# Editing a minibinder against tRNA 2-thiouridine synthesizing protein A

The binder covers two helices and nearby loop residues on tRNA 2-thiouridine synthesizing protein A from Desulfonatronum. This surface combines aliphatic and aromatic side chains with several charged ones, and the 64-residue minibinder meets it with two helices of its own. All structures and outcomes here come from computed predictions of the interface, not from measurements of binding.

Target sequence: MEILTMETRTMQETHPSEWEFDEEFDGGEETCGRVIINLYTYLLPMPPGTKVLLISKDPAAHIEFPAWCRMTKNTLLDKRHPYYLIEYKPELKKE

Starting binder sequence: SDEDVEEDIIDIVIALKFIKDSIDYIKTNGGYDPRIIRIVIDLLSKLIPFLIPKLIKLAEKLNQ

A model of the two together, with the target as the first chain:
Amino acid sequence: MEILTMETRTMQETHPSEWEFDEEFDGGEETCGRVIINLYTYLLPMPPGTKVLLISKDPAAHIEFPAWCRMTKNTLLDKRHPYYLIEYKPELKKE
Amino acid sequence: SDEDVEEDIIDIVIALKFIKDSIDYIKTNGGYDPRIIRIVIDLLSKLIPFLIPKLIKLAEKLNQ
């Protein structure tokens, strides 16, 4: 039976199906700089190692988000525009 | 190499663009939310040490 089709529709593959993530963040068509600020605000309470599926339709995303991961030392695990799989690695400092 | 220089230039341009985007964000999203300002400052503080070696490397290549 394919009741799975309705569940699959809510979990429909919009990214490679083998990607595992804890959170999903939709940056839409905002510029990457704005997305980064909003993403970091969103991730602030999350534990280190949280994997986030970032969605960004900004045409520059394929250049800018890899650079952001380099700058912030978060790990870009994989990418397939508009999808970016990022592992959150904050420094171990108190708020 | 040309690839190294291109990536360093891209990183510098992206950092400058972030400064502009951050100013615009603060102006449009409530002005002085201390949490947002703190996040922007934190991100900026990561940019500077990341870029300085790239600027030095680029300057050294220009002197060759």

In the starting design, binder helix 1 forms salt bridges from Glu7 and Asp11 to target Arg70, and from Lys17 to target Glu64, while its Phe18 lies against target Ile37 and Trp68. Binder helix 2 runs from target Tyr40 and Thr41 across to Met71 and Thr72. Every edit is made to the binder, and each trial builds on the running best, which is initially the starting design.

## 1. Lys17Asn and Phe50Val

Lys17Asn in helix 1 and Phe50Val in helix 2 leave predicted affinity essentially unchanged. Asn17 gives up the salt bridge to target Glu64, and the smaller Val50 still meets target Met71 but no longer reaches Arg70. Neither lost contact appears essential in this setting. The edits are not kept.

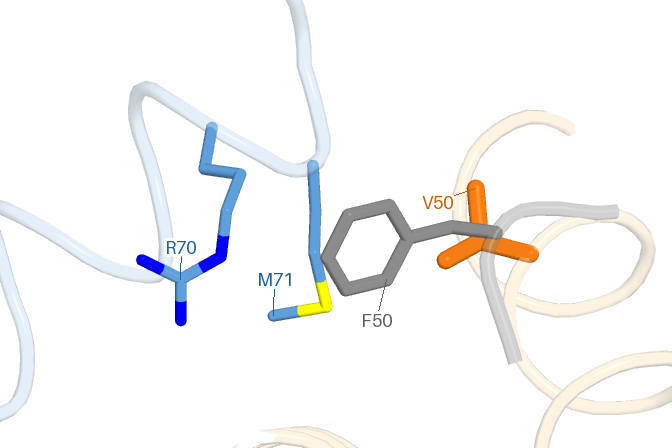
Phe50Val beside target Arg70 and Met71, with the old side chain in gray, the new one in orange and target residues in blue. Each close-up shows one of several predicted models, with close polar atoms joined by dashes; the description keeps to bonds found in a majority of the models.

## 2. Lys17Met and Ile36Tyr

With Lys17Met and Ile36Tyr, predicted affinity is lower. The uncharged Met17 only grazes target Glu64, and Tyr36 in helix 2 loses the isoleucine's faint contact with target Ile37 and Thr41. Binder Val40 and Lys46 also part from target Ile37 and Thr72, respectively. Because trial 1 tolerates losing the same salt bridge, the loosening along helix 2 may matter more.

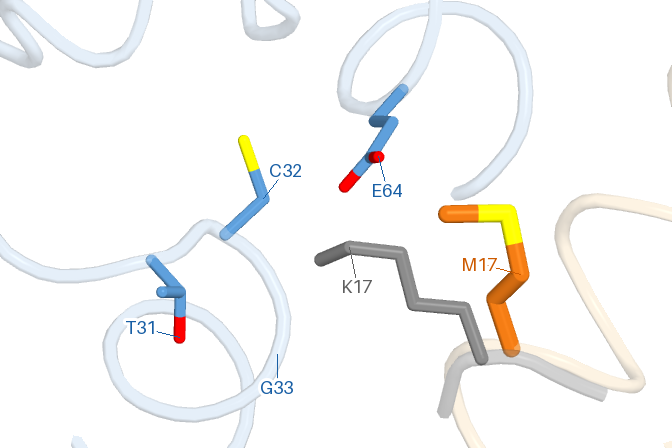
Lys17Met with target Thr31, Cys32, Gly33 and Glu64.

## 3. Asp11Gln and Val40Ala

The design carrying Asp11Gln and Val40Ala is expected to be a weaker binder. Neutral Gln11 cannot form the salt bridge to target Arg70, and binder Glu7 and Phe50 lose their packing against that arginine. In helix 2, Ala40 falls short of target Ile37. Either the lost charge pair or the lost nonpolar contact could be responsible.

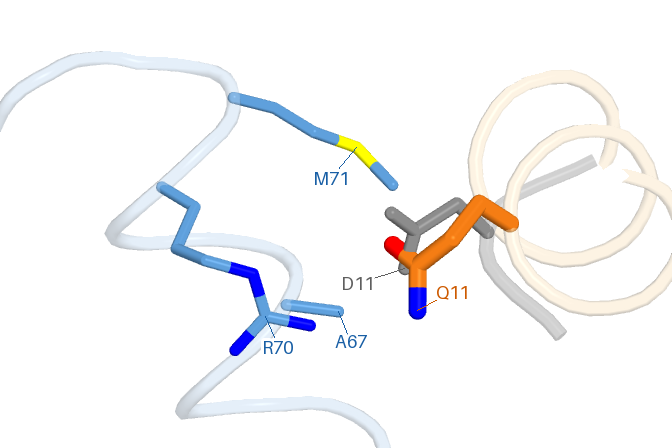
Asp11Gln near target Ala67, Arg70 and Met71.

## 4. Ser22Tyr and Leu47Asn

Ser22Tyr and Leu47Asn give a higher predicted affinity, and this design becomes the running best. In helix 1, Ser22 scarcely reaches target Ile37, whereas the tyrosine ring covers target Gly33, Ile36 and Ile37. Binder Phe18 exchanges target Ile37 for Ile36, Glu64 and Met71. In helix 2, Asn47 gives up the leucine's packing against target Trp68 and Met71. The added aromatic coverage plausibly outweighs that loss, although neither edit is tested alone.

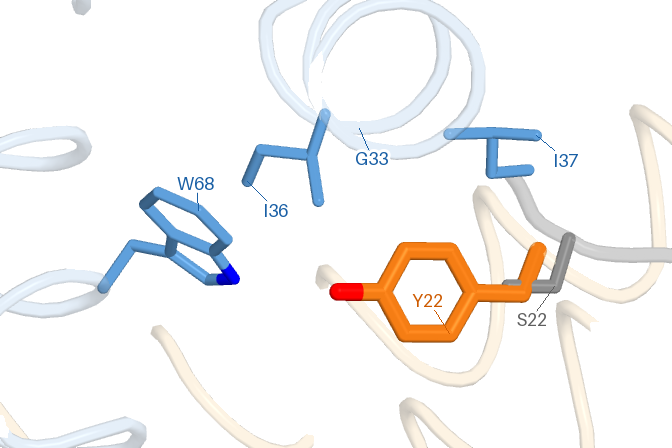
Ser22Tyr with target Gly33, Ile36, Ile37 and Trp68.

## 5. Asp8Lys and Tyr22Phe

Predicted affinity is much lower after Asp8Lys and Tyr22Phe. Phe22 retains only target Ile37 among the tyrosine's partners, and binder Phe18 draws away from target Glu64 and Met71. This suggests that the hydroxyl helps position the ring. Binder position 8 has no lasting contact with the target in either form, but its charge reversal could also contribute.

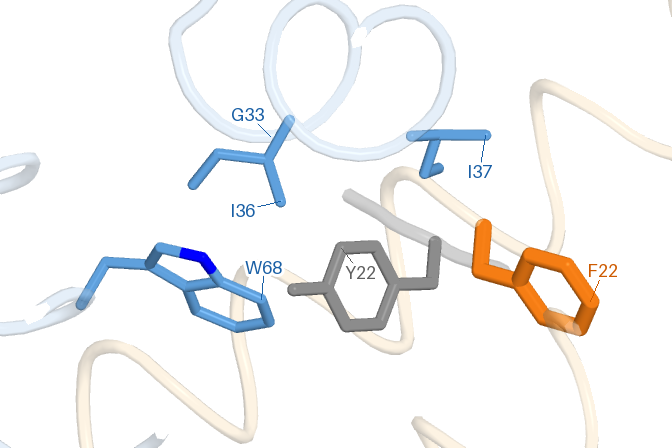
Tyr22Phe beside target Gly33, Ile36, Ile37 and Trp68.

## 6. Asp21Glu and Lys46Ile

Asp21Glu together with Lys46Ile is expected to make a stronger binder, and both edits are carried forward. Asp21 in helix 1 hydrogen-bonds to the backbone of target Gly33. Longer by a methylene, Glu21 stays against that glycine and bonds instead to target Thr31 and the backbone of Arg34. These residues lie at the start of a helix, where exposed backbone NH groups generally suit a carboxylate.

In helix 2, Ile46 keeps the lysine's contact with target Thr72 and adds the nonpolar Met71 and Leu92. Both edits offer a plausible source of the gain.

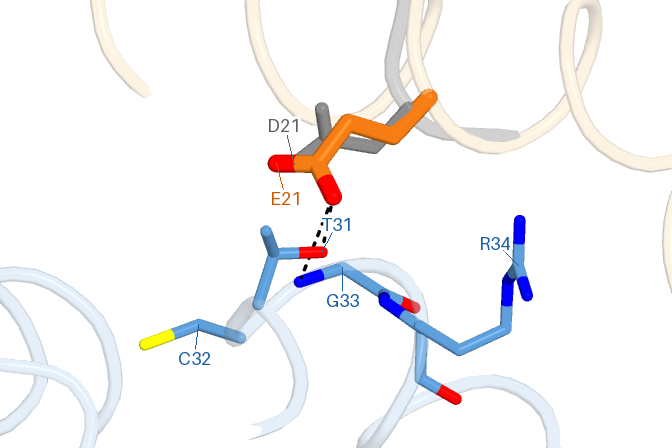
Asp21Glu with target Thr31, Cys32, Gly33 and Arg34.

## 7. Ile14Ala and Phe50Leu

Ile14Ala and Phe50Leu lower the predicted affinity. Ile14 in helix 1 rests against target Ile63, Glu64, Ala67 and Met71, while alanine merely brushes Glu64 and Ala67. Leu50 holds target Met71 but loses Arg70, and binder Phe18 and Ile46 both leave target Met71. A similar loss at position 50 is tolerated in trial 1, so the space left at position 14 is the likelier cause.

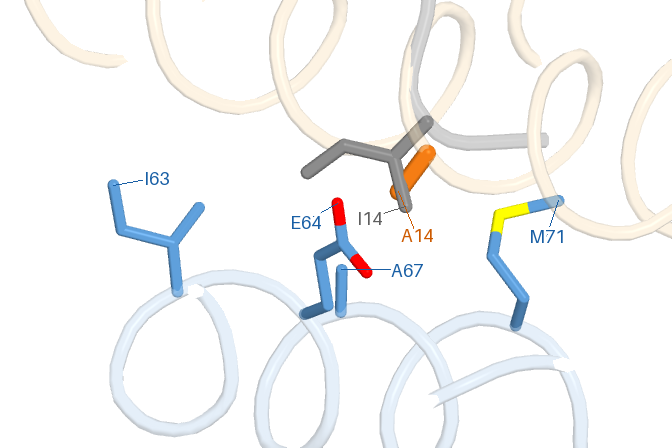
Ile14Ala among target Ile63, Glu64, Ala67 and Met71.

## 8. Ile14Val and Leu43Ile

Combining Ile14Val with Leu43Ile is expected to give a much weaker binder. Val14 loses only target Ile63. Position 43 in helix 2, however, moves from target Ile36, Ile37 and Tyr40 to Trp68, Met71 and Thr72 as the binder settles into a different placement. Binder Phe18 loses target Cys32, Glu64 and Met71. Isoleucine branches closer to the backbone than leucine, and that shape may fit poorly at position 43, though the edits are not separated.

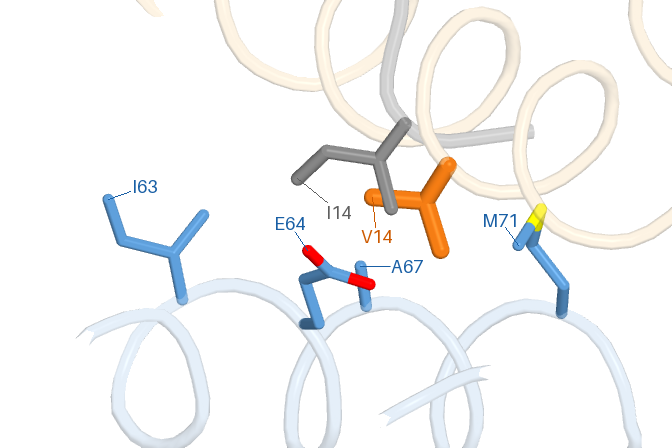
Ile14Val with target Ile63, Glu64, Ala67 and Met71.

## 9. Asp11Tyr and Glu21Ile

With Asp11Tyr and Glu21Ile, predicted affinity is far lower. Tyr11 lies against target Ala67 and Arg70 but forms no salt bridge. Ile21 remains on target Gly33 without the hydrogen bonds to Thr31 and Arg34. Packing alone appears to be a poor substitute for the polar interactions of these acidic residues.

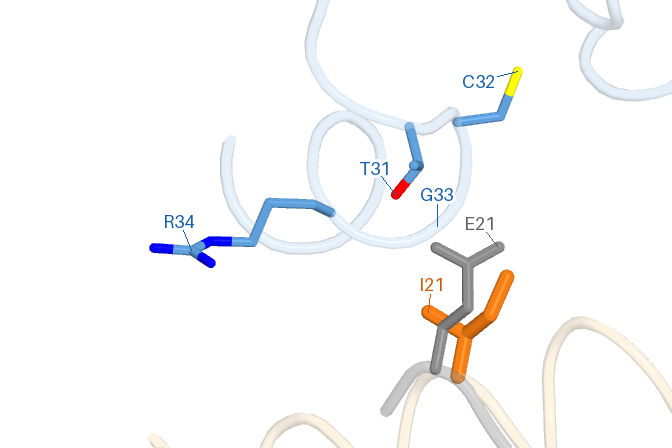
Glu21Ile near target Thr31, Cys32, Gly33 and Arg34.

## 10. Asp11Gln and Phe50Trp

Asp11Gln and Phe50Trp yield a design expected to be a far weaker binder. It cannot be placed reliably on the target, so its contacts are unknown. In the running best, both positions meet target Arg70. Removing a charge on one side of the arginine while adding bulk on another may disrupt this end of the interface.

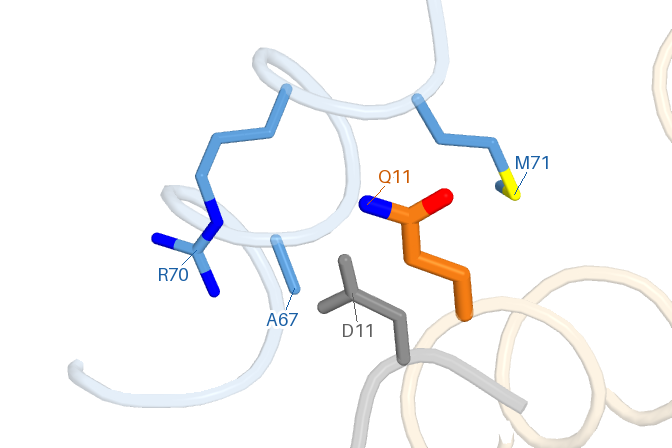
Asp11Gln with target Ala67, Arg70 and Met71.

## 11. Lys17Pro and Ile39Val

For Lys17Pro and Ile39Val, predicted affinity is much lower. Before the edits, Lys17 pairs with target Glu64 and Ile39 touches target Tyr40 and Thr41; afterwards, the complex is too uncertain to interpret. Proline lacks the backbone NH needed for helical hydrogen bonding, so distortion of binder helix 1 is a reasonable inference.

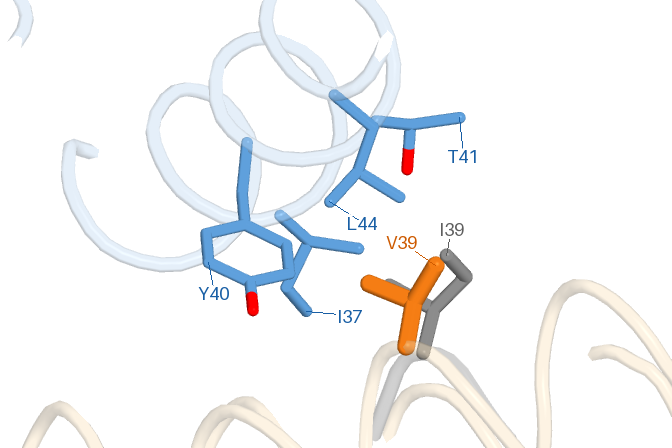
Ile39Val beside target Ile37, Tyr40, Thr41 and Leu44.

## 12. Asp11Glu and Glu21Lys

The pairing of Asp11Glu and Glu21Lys is expected to produce a much weaker binder. Glu11 preserves the salt bridge to target Arg70. Lys21 still touches target Gly33 but loses the hydrogen bonds to Thr31 and Arg34. The charge reversal is the more likely cause, since it puts a positive side chain near an arginine and the start of a helix.

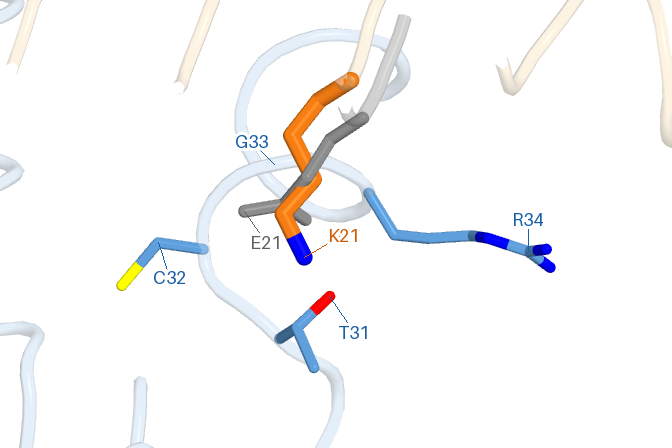
Glu21Lys with target Thr31, Cys32, Gly33 and Arg34.

## 13. Ile14Thr and Ile39Leu

After Ile14Thr and Ile39Leu, predicted affinity is higher, and the design takes over as the running best. Thr14 keeps target Glu64, Ala67 and Met71 while releasing Ile63. Leu39 keeps target Tyr40 while releasing Thr41. Binder Ile46 now also reaches target Tyr40, and binder Glu21 no longer sits close to the negative charge of target Glu64. Reduced repulsion may help, but binder Asp42 loses a hydrogen bond to target Tyr40, and the contacts explain the gain only in part.

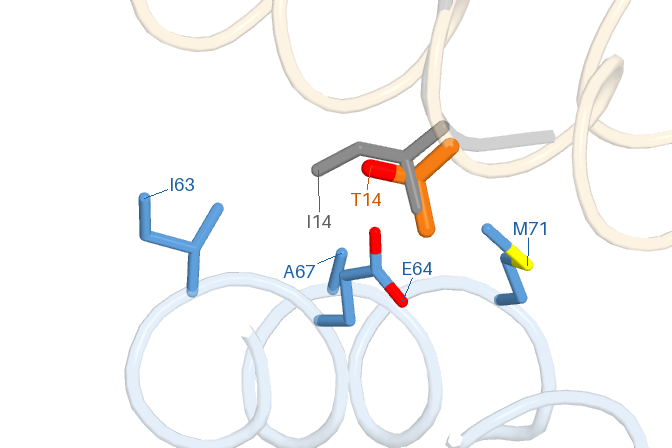
Ile14Thr among target Ile63, Glu64, Ala67 and Met71.

## 14. Val5Ile and Ile10Gln

Val5Ile and Ile10Gln, both early in helix 1, result in lower predicted affinity. Position 5 stays clear of the target, and Gln10 makes firmer contact with target Ile63 than the isoleucine does. Nearby, binder Glu7 loses its packing and salt bridge with target Arg70, which may outweigh the new contact.

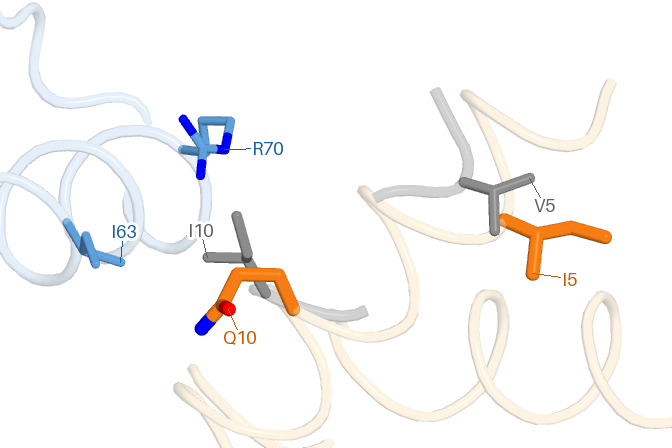
Ile10Gln and Val5Ile with target Ile63 and Arg70.

## 15. Glu7Pro and Phe18Tyr

The design with Glu7Pro and Phe18Tyr is expected to be a much weaker binder. Tyr18 retains all the phenylalanine's contacts and adds a hydrogen bond to target Glu64. Pro7 removes a salt bridge to target Arg70 and may disturb helix 1. The proline is the more obvious suspect, although burying a hydroxyl at position 18 could also carry a cost.

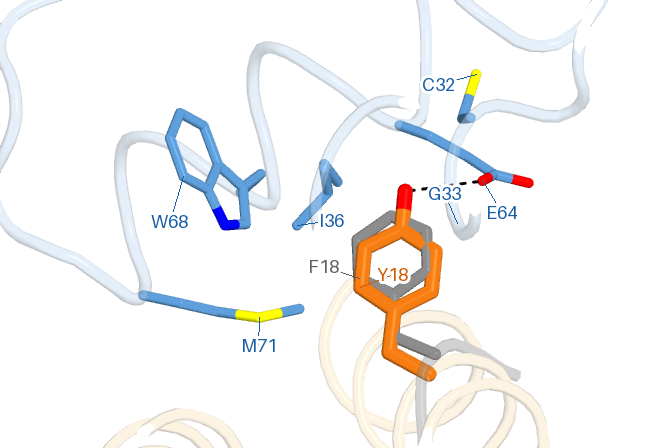
Phe18Tyr with target Cys32, Gly33, Ile36, Glu64, Trp68 and Met71.

## 16. Ile10Gln and Ile36Lys

When Ile10Gln is paired with Ile36Lys, predicted affinity is lower. Gln10 again meets target Ile63, and Lys36 only skims target Asn38 from a position previously out of contact. Binder Ile46 loses target Tyr40. These small changes do not clearly explain the outcome.

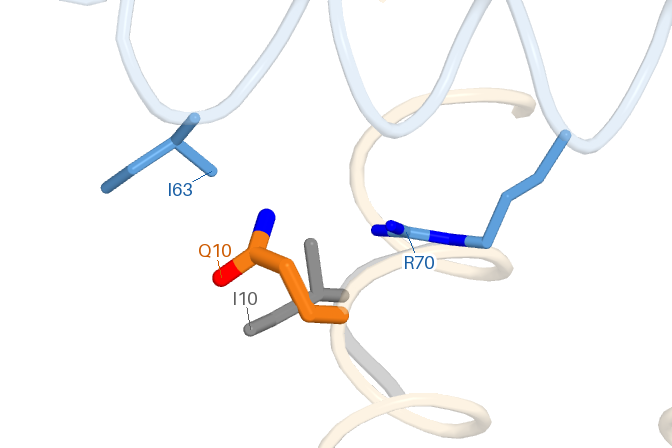
Ile10Gln near target Ile63 and Arg70.

## 17. Ile26Leu and Ile36Lys

Ile26Leu and Ile36Lys are expected to give a weaker binder. Position 26 in helix 1 remains off the interface, while Lys36 now rests on target Thr41. Along helix 2, binder Leu39 and Val40 gain contacts, but Asp42 and Ile46 leave target Tyr40, and Ile46 also leaves target Met71. Both trials containing Lys36 thus reduce coverage of target Tyr40, a possible shared cause.

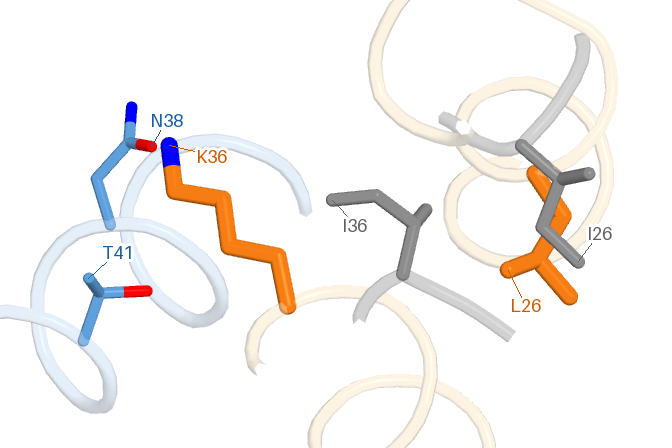
Ile36Lys and Ile26Leu with target Asn38 and Thr41, the old binder superimposed on the new pose.

## 18. Ala15Arg and Glu21Asp

With Ala15Arg and Glu21Asp, predicted affinity is far lower. No dependable arrangement of the complex emerges. In the running best, Ala15 in helix 1 sits against target Met71, where a long, charged arginine may not fit. Shortening Glu21 may also cost its hydrogen bonds, but earlier designs accommodate Asp21, which points toward Arg15 as the larger problem.

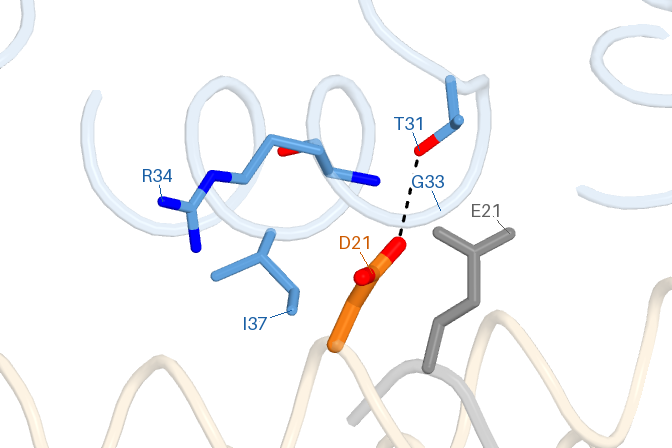
Glu21Asp beside target Thr31, Gly33, Arg34 and Ile37.

## The final design and what the target favors

The overall best is the design from trial 13, which carries Ile14Thr, Asp21Glu, Ser22Tyr, Ile39Leu, Lys46Ile and Leu47Asn. Its predicted affinity is much higher than that of the starting design, and its interface is modelled with confidence.

Final binder sequence: SDEDVEEDIIDIVTALKFIKEYIDYIKTNGGYDPRIIRLVIDLLSINIPFLIPKLIKLAEKLNQ

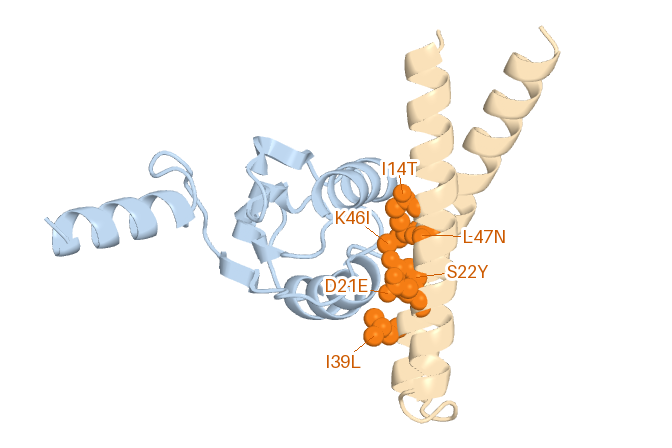
The final complex, with the target in pale blue, the binder in pale orange and side chains that differ from the start as orange spheres.

The predictions favor an aromatic center with acidic residues on either side. Binder Phe18 spans both target helices, touching Ile36, Trp68 and Met71 among others, while binder Tyr22 and Tyr25 cover the region around target Ile37. On one side, binder Glu7 and Asp11 pair with target Arg70. On the other, binder Glu21 hydrogen-bonds to target Thr31 and the Arg34 backbone. The salt bridge from binder Lys17 appears more dispensable.

Near target Met71, the favored design has a small alanine at binder position 15 and a medium-sized threonine at 14. Its second helix supplies Leu39, Leu43, Ile46 and Phe50 as a nonpolar strip running from target Tyr40 to Met71.

Because the edits come in pairs, preferences at single positions remain inferences. Within that limit, the predictions argue against removing the acids at binder positions 7, 11 and 21, putting proline in helix 1, trimming position 14 to alanine or placing arginine at 15. They also favor caution with seemingly conservative edits, since Tyr22Phe and Leu43Ile each accompany a large fall in predicted affinity.